Side-chain changes in a minibinder against a DUF3630 protein

The target is a DUF3630 family protein from Hymenobacter, possibly a single domain of it: MQIDFIEPWAAVGGEQASIEEELRRELSSDNALYGINLRALGRRVDCDDVLFETLSENVNFRLALVHLTWSGMAELRLWPSTKLFANTEEFVTQMLMDAQGYNS

The starting binder is a helical minibinder of 69 residues: MEREREREKLRRRRLRLRSRAISFFERFLALYFEYREQGEDFSDPEVREELRDLFNRFLDALEEFLAVQ

Predicted structure:
């Protein structure tokens, strides 16, 4: 999957493994993303939001925006907070909104 | 041009740290009011520790933000 990120979104670089490892640490068995095979694609430079793609065919979403806490441990309740997208176009709408807020 | 890139990297780091601190404080308030709506009297030490942990994470994030100033 390829997405042309615009600021404040940027493609993950050498930090991909660290981000994916942190997500695994933060997800409890109660989280909807628990056990789903996810790959980091992009992240915001101005906050802890990360975009993941699902590598599984049997889920009803293609992308997940996750607000990492960087606690290094399993989170409770609804954290890390997550927004799911069925396709790239839904995320692009979010990214354009984020760009507007970042520049204002 | 190298100085300009360094200033932008610092600015972005300050924004991330500020966002992190605000996020933890907002989570602390949200959790507190959720418990209040449930009729919590805060005698349960696990409830108090949960709230304390969020506030300490806010304080840690705030200190990190201030150190980058």
């Amino acid at each position: 999957m390829q997405i042309d990120f615009i600021e404040p979104w940027a493609a993950v670089g050498g930090e991909q493994a660290s981000i994916e490892e942190e997500l695994r640490r933060e997800l409890s068995s109660d989280n909807a993303l628990y056990g789903i095979n996810l790959r980091a694609l992009g992240r915001r430079v101005d906050c802890d939001d990360v975009l993941f793609e699902t590598l599984s065919e049997n889920v009803n979403f293609r992308l997940a925006l996750v607000h990492l806490t960087w606690s290094g441990m399993a989170e409770l309740r609804l954290w890390p907070s997550t927004k799911l997208f069925a396709n790239t176009e839904e995320f692009v709408t979010q990214m354009l909104m984020d760009a507007q807020g970042y520049n204002s | 041009m190298e100085r300009e890139r360094e200033r932008e990297k610092l600015r972005r780091r300050r924004l991330r740290l500020r966002s992190r601190a605000i996020s933890f404080f907002e989570r602390f308030l949200a959790l507190y009011f959720e418990y209040r709506e449930q009729g919590e009297d805060f005698s349960d030490p696990e409830v108090r520790e949960e709230l304390r942990d969020l506030f300490n994470r806010f304080l840690d994030a705030l200190e990190e933000f201030l150190a980058v100033q």

The site consists mostly of target loops. The binder's first helix runs past the target's Glu7, Tyr102 and the acidic stretch from Val45 to Asp48, then on to His67, Thr69 and the loop around Trp79. Its second helix reaches the target's Glu75 and Arg77. All structures and binding effects here come from evaluating modelled interfaces, and none is measured. The starting design is the first lead.

1. L15F changes a binder leucine that rests against the target's Asp46. The variant is predicted to bind worse. No reliable pose emerges, so the reason is uncertain, but an aromatic ring may be too bulky here.

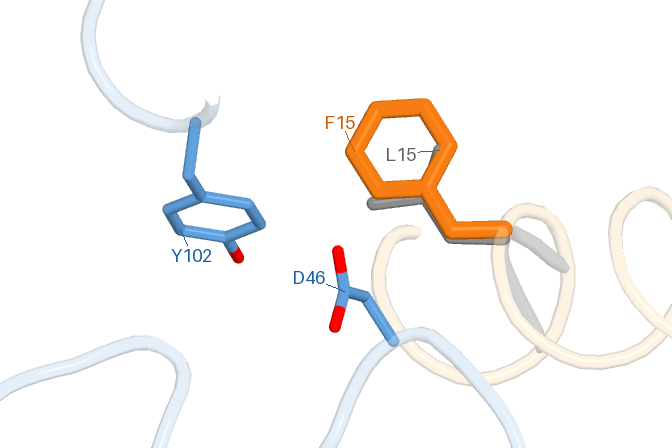
L15F near the target's Asp46 and Tyr102, with the old side chain gray, the new one orange and target residues blue. Throughout, dashed lines are the polar contacts of just the one model drawn; the discussion ignores those that don't recur across predictions.

2. R27H replaces an arginine that forms a salt bridge with the target's Glu75 and lies against its Trp79. The predicted effect is neutral. Histidine keeps the Trp79 contact and adds the target's Thr69, while the binder's Tyr35 loses its hydrogen bond to the target's Arg77. The Glu75 bridge is gone too, so it appears dispensable.

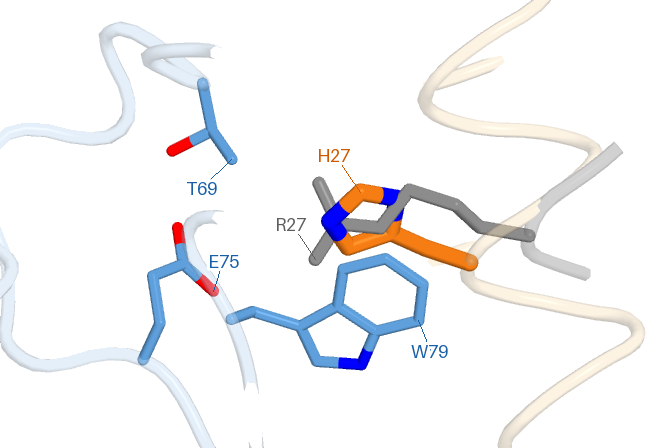
R27H with the target's Thr69, Glu75 and Trp79.

3. E50A removes a second-helix glutamate paired with the target's Arg77. The calculation shows little difference. Alanine makes no lasting contact, and the binder's Arg27 gains one with the target's Thr69. Exposed charge pairs often contribute little because water competes for both partners, which may apply here.

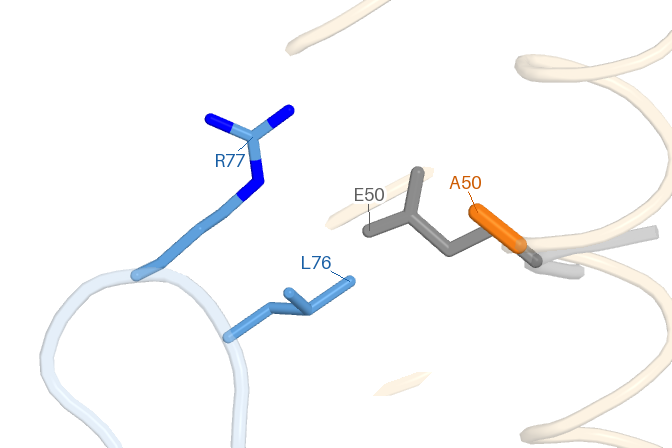
E50A beside the target's Leu76 and Arg77.

4. L15S puts a small polar residue in place of the leucine touching the target's Asp46. Predicted binding stays about level. Serine still touches Asp46 and hydrogen-bonds to its backbone, perhaps compensating for the smaller packing surface.

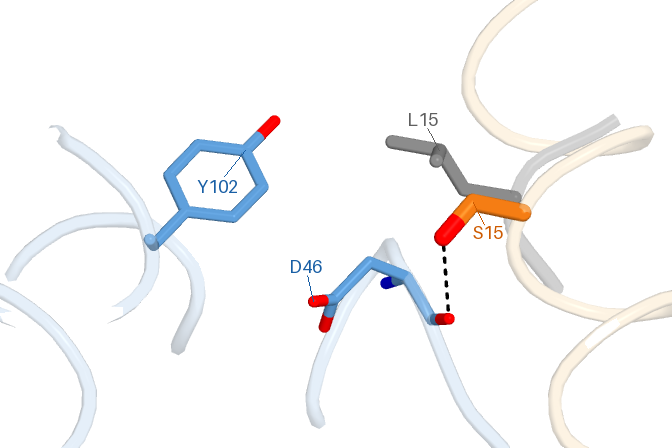
L15S near the target's Asp46 and Tyr102.

5. R20I substitutes a branched hydrocarbon for the arginine bridging to the target's Asp48. The result is a large predicted loss. The pose is uncertain, but isoleucine cannot pair with a carboxylate, suggesting that this salt bridge helps anchor the helix.

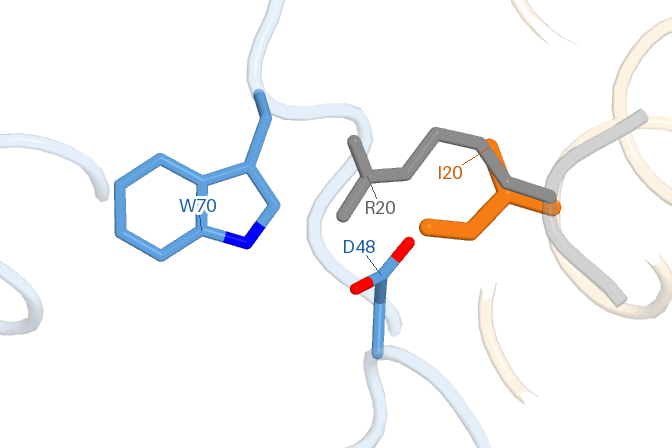
R20I laid onto the earlier design's pose, with the target's Asp48 and Trp70.

6. R16K alters an arginine that lies along the target's Val45, Asp46 and Cys47 and hydrogen-bonds to the Val45 backbone. The modelled interaction is about as strong as before. Lysine retains only the Cys47 contact and a backbone-to-backbone hydrogen bond with Asp46. New contacts from the binder's Glu8 and Arg11 to the target's Tyr102 may make up the difference.

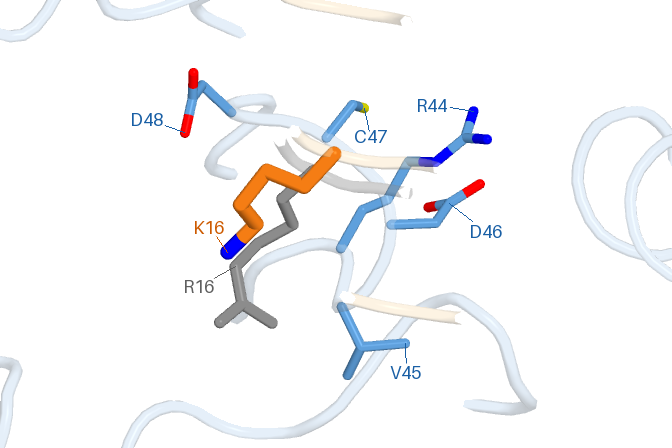
R16K along the target's loop from Arg44 to Asp48.

7. E34Y replaces another glutamate paired with the target's Arg77. The calculation has no clear preference. Tyrosine lies against Arg77, while the binder's Leu31 loses touch with it. Again, a charge partner for this arginine seems optional.

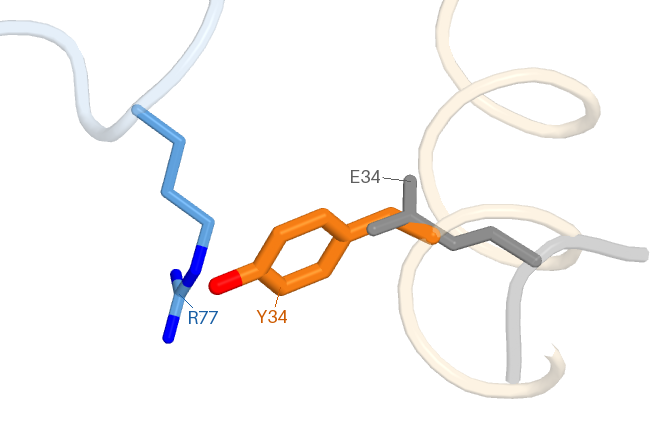
E34Y beside the target's Arg77.

8. E8L + R20N removes a glutamate close to the like-charged Glu7 of the target, along with the arginine paired with its Asp48. The predicted effect is negative, and the model settles on no dependable pose. The changes cannot be separated, though losing Arg20 is the likelier cause given variant 5.

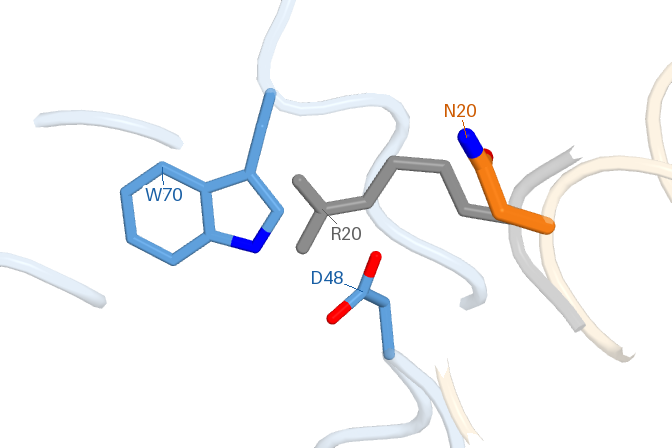
R20N with the target's Asp48 and Trp70.

9. L15E + R57V changes the leucine on the target's Asp46 and the second-helix arginine bridging to its Glu75. The pair is disfavored by the calculation. With no trustworthy pose, either repulsion from Asp46 or the missing salt bridge could be responsible.

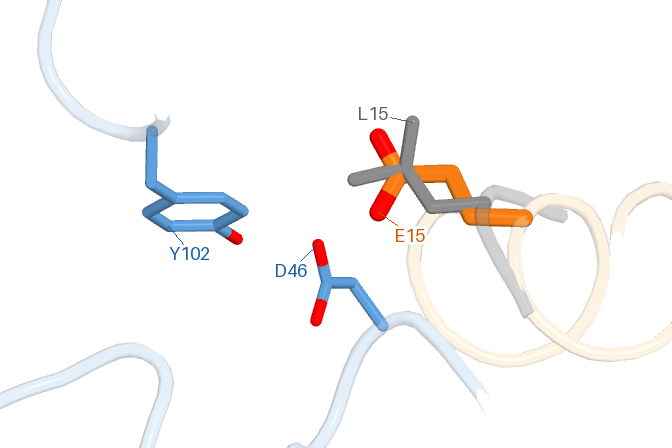
L15E near the target's Asp46 and Tyr102.

10. L15I swaps the leucine against the target's Asp46 for its isomer. Predicted binding is essentially unchanged. Isoleucine keeps that contact, as its similar size would suggest. Farther along, the binder's Leu54 meets the target's Trp79, and the binder's Arg27 lets go of the target's Glu75.

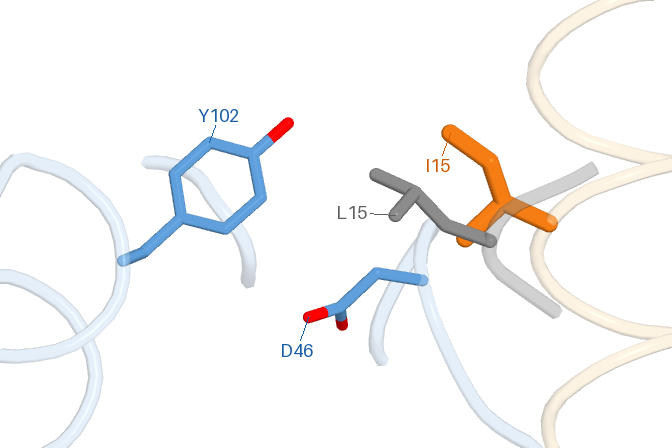
L15I near the target's Asp46 and Tyr102.

11. R11I removes an arginine that hydrogen-bonds to the target's Tyr102. There is no appreciable predicted gain or loss. Isoleucine has no persistent target contact, so this bond at the edge of the site probably adds little.

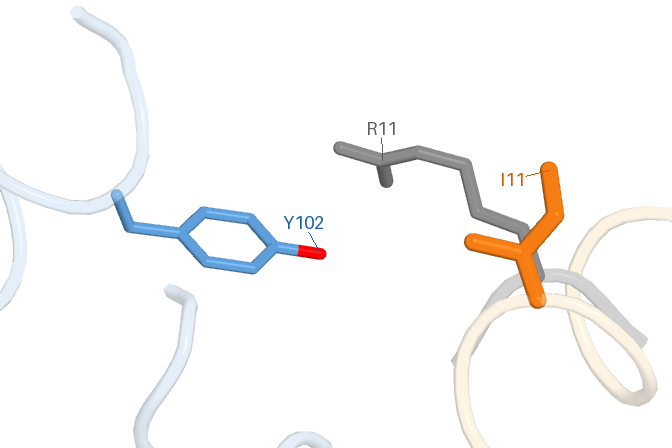
R11I beside the target's Tyr102.

12. L15T + S23N changes the leucine touching the target's Asp46 and a serine hydrogen-bonded to its His67. Together they are neutral in the calculation. Threonine still touches Asp46, and asparagine both hydrogen-bonds to His67 and rests against it, so each appears to preserve its predecessor's role.

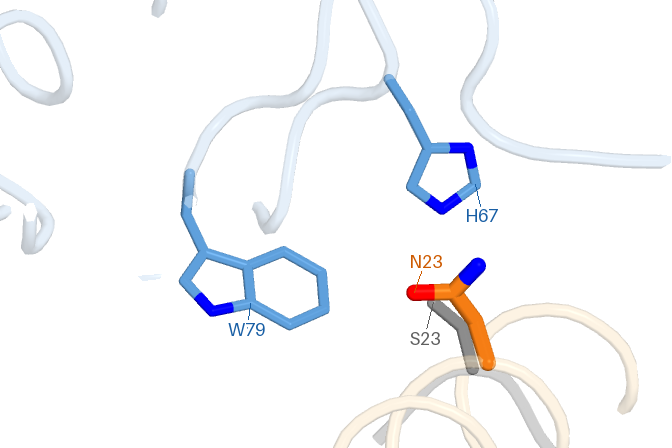
S23N with the target's His67 and Trp79.

13. A30E adds a charge at a first-helix position with no consistent target contact. This gives a predicted gain, and the variant becomes the current lead. Glutamate has no stable partner in this model either. The binder's Leu54 meets the target's Trp79 and the bridge from binder Arg27 to target Glu75 opens, but both also occur in variant 10, so the contacts do not explain the gain.

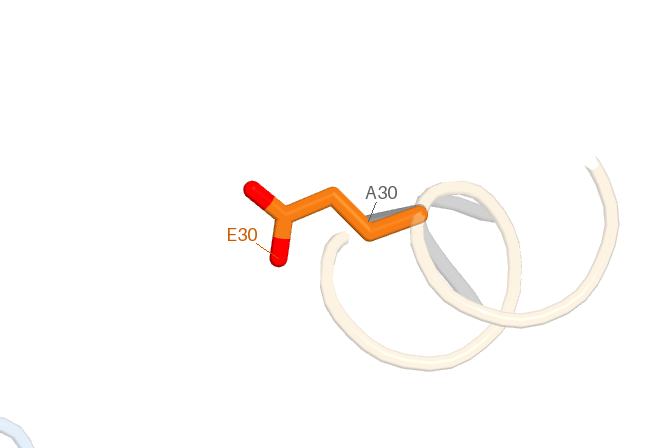
A30E, with no target residue close enough to draw.

14. F24V + E50Q changes a phenylalanine resting on the target's Thr69 and the glutamate that now touches its Leu76 as well as pairing with Arg77. The modelled interaction gets stronger, and both changes join A30E in the current lead. Valine is out of contact, and glutamine keeps only Leu76. The binder's Ser23 and Arg27 gain packing against the target's His67 and Thr69, respectively, while its Leu31 and Tyr35 release the target's Arg77. The helix may be seating differently, but neither change can be credited alone.

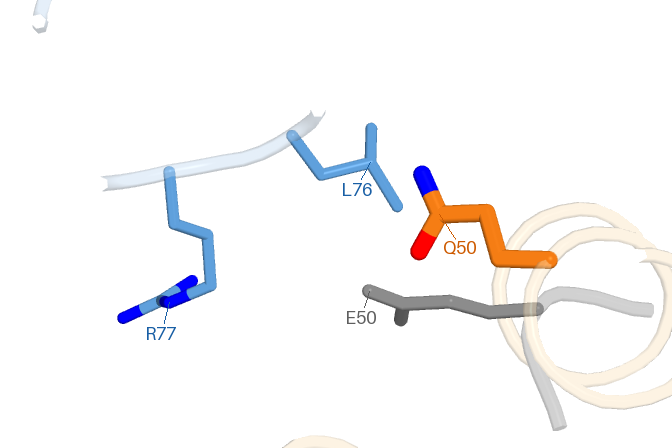
E50Q beside the target's Leu76 and Arg77.

15. L31I reshapes a leucine that, in the current lead, lies on the target's Trp79. It is predicted to bind worse. Isoleucine touches the target's Arg77 instead, and packing is lost between binder Ser23 and target His67 and between binder Gln50 and target Leu76. Branching nearer the backbone probably fits the tryptophan less well.

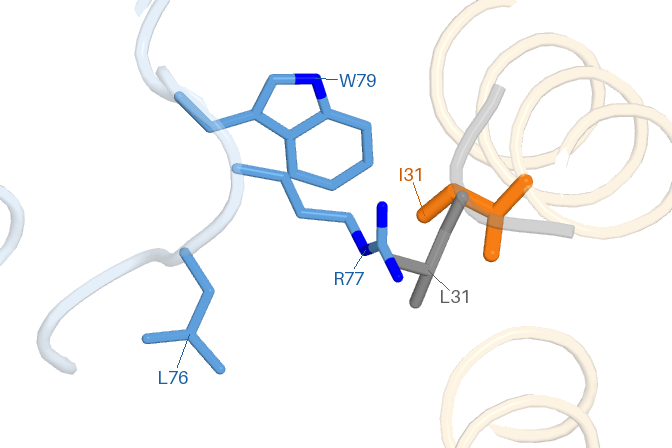
L31I among the target's Leu76, Arg77 and Trp79.

16. L54S replaces a second-helix leucine that is near the target's Trp79 but not consistently touching it in the current lead. The calculation strongly disfavors it. Serine makes no contact, and the binder's Gln50 leaves the target's Leu76, which hardly explains so large an effect. Leucine may support the binder's helix packing or help shelter Trp79.

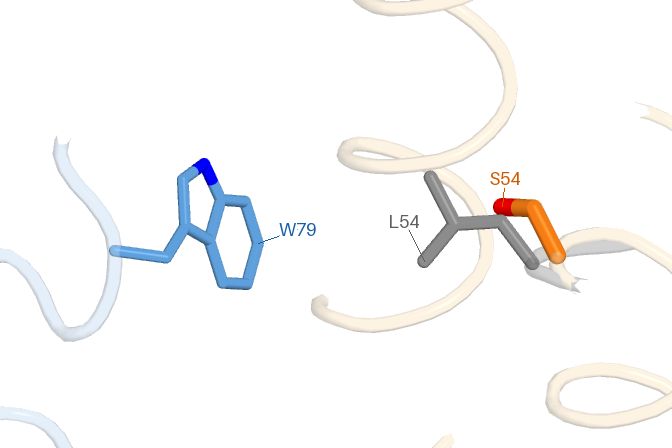
L54S near the target's Trp79.

17. V24N puts an amide in place of the newly introduced valine, which has no regular target contact. The predicted effect is positive, and this becomes the current lead. Asparagine finds no target partner either, and the binder's Gln50 loses the target's Leu76. The contacts offer no explanation, though a polar group may suit a position facing water.

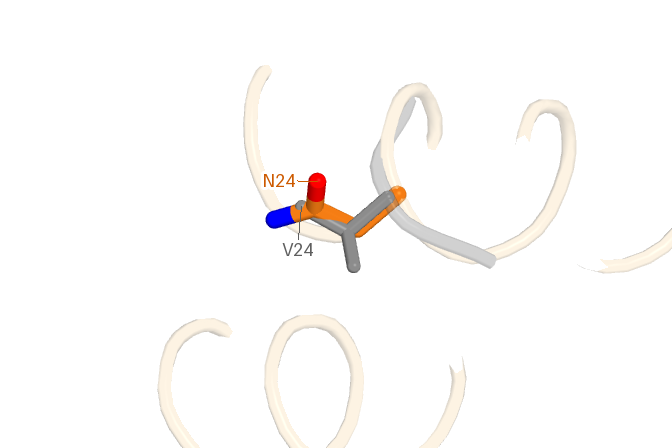
V24N, with no target residue close enough to draw.

18. E34H replaces a glutamate that now only grazes the target's Leu78. Predicted binding is much the same, so the change is not kept. Histidine rests against Leu78 and the binder's Gln50 regains the target's Leu76, showing that added contacts need not improve the prediction.

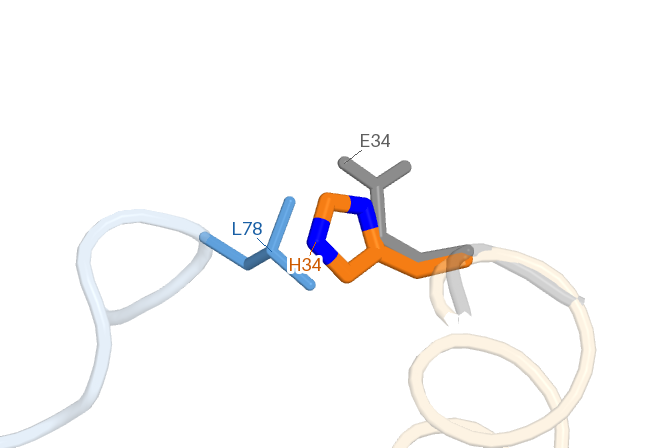
E34H beside the target's Leu78.

The best design is variant 17, which carries F24N + A30E + E50Q and is predicted to bind far better than the start: MEREREREKLRRRRLRLRSRAISNFERFLELYFEYREQGEDFSDPEVREQLRDLFNRFLDALEEFLAVQ

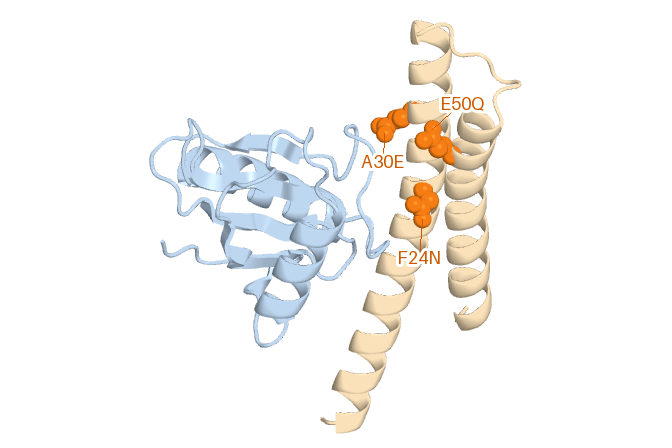
The final complex, with the target pale blue, the binder pale orange and side chains that differ from the start as orange spheres.

The final interface is modelled with confidence, and it suggests two things this target wants. The first is positive charge facing its acidic residues. The predictions favor keeping the binder's Arg20, which pairs with the target's Asp48 and lies against Trp70. The binder's Arg12 and Arg57 pair with the target's Glu7 and Glu75, though neither is tested alone. Between these points, the binder's Arg16 and Ser19 line the target's Cys47, and its Ser23 hydrogen-bonds to the target's His67.

The second is well-fitted cover for the target's Trp79. In the final model the binder's Arg27, Glu30, Leu31 and Leu54 surround it, with Glu30 now making a hydrogen bond. The predictions favor leucine at binder positions 31 and 54, glutamate over alanine at 30, and asparagine over valine at 24.

Binder position 15 accepts small or medium uncharged side chains. Position 16 tolerates lysine, and positions 11, 27 and 34 also have some latitude. Salt bridges to the target's Arg77 appear unnecessary. The predictions argue against phenylalanine at 15, loss of the arginine at 20, isoleucine at 31 and serine at 54, and, less certainly, against an acid facing the target's Asp46.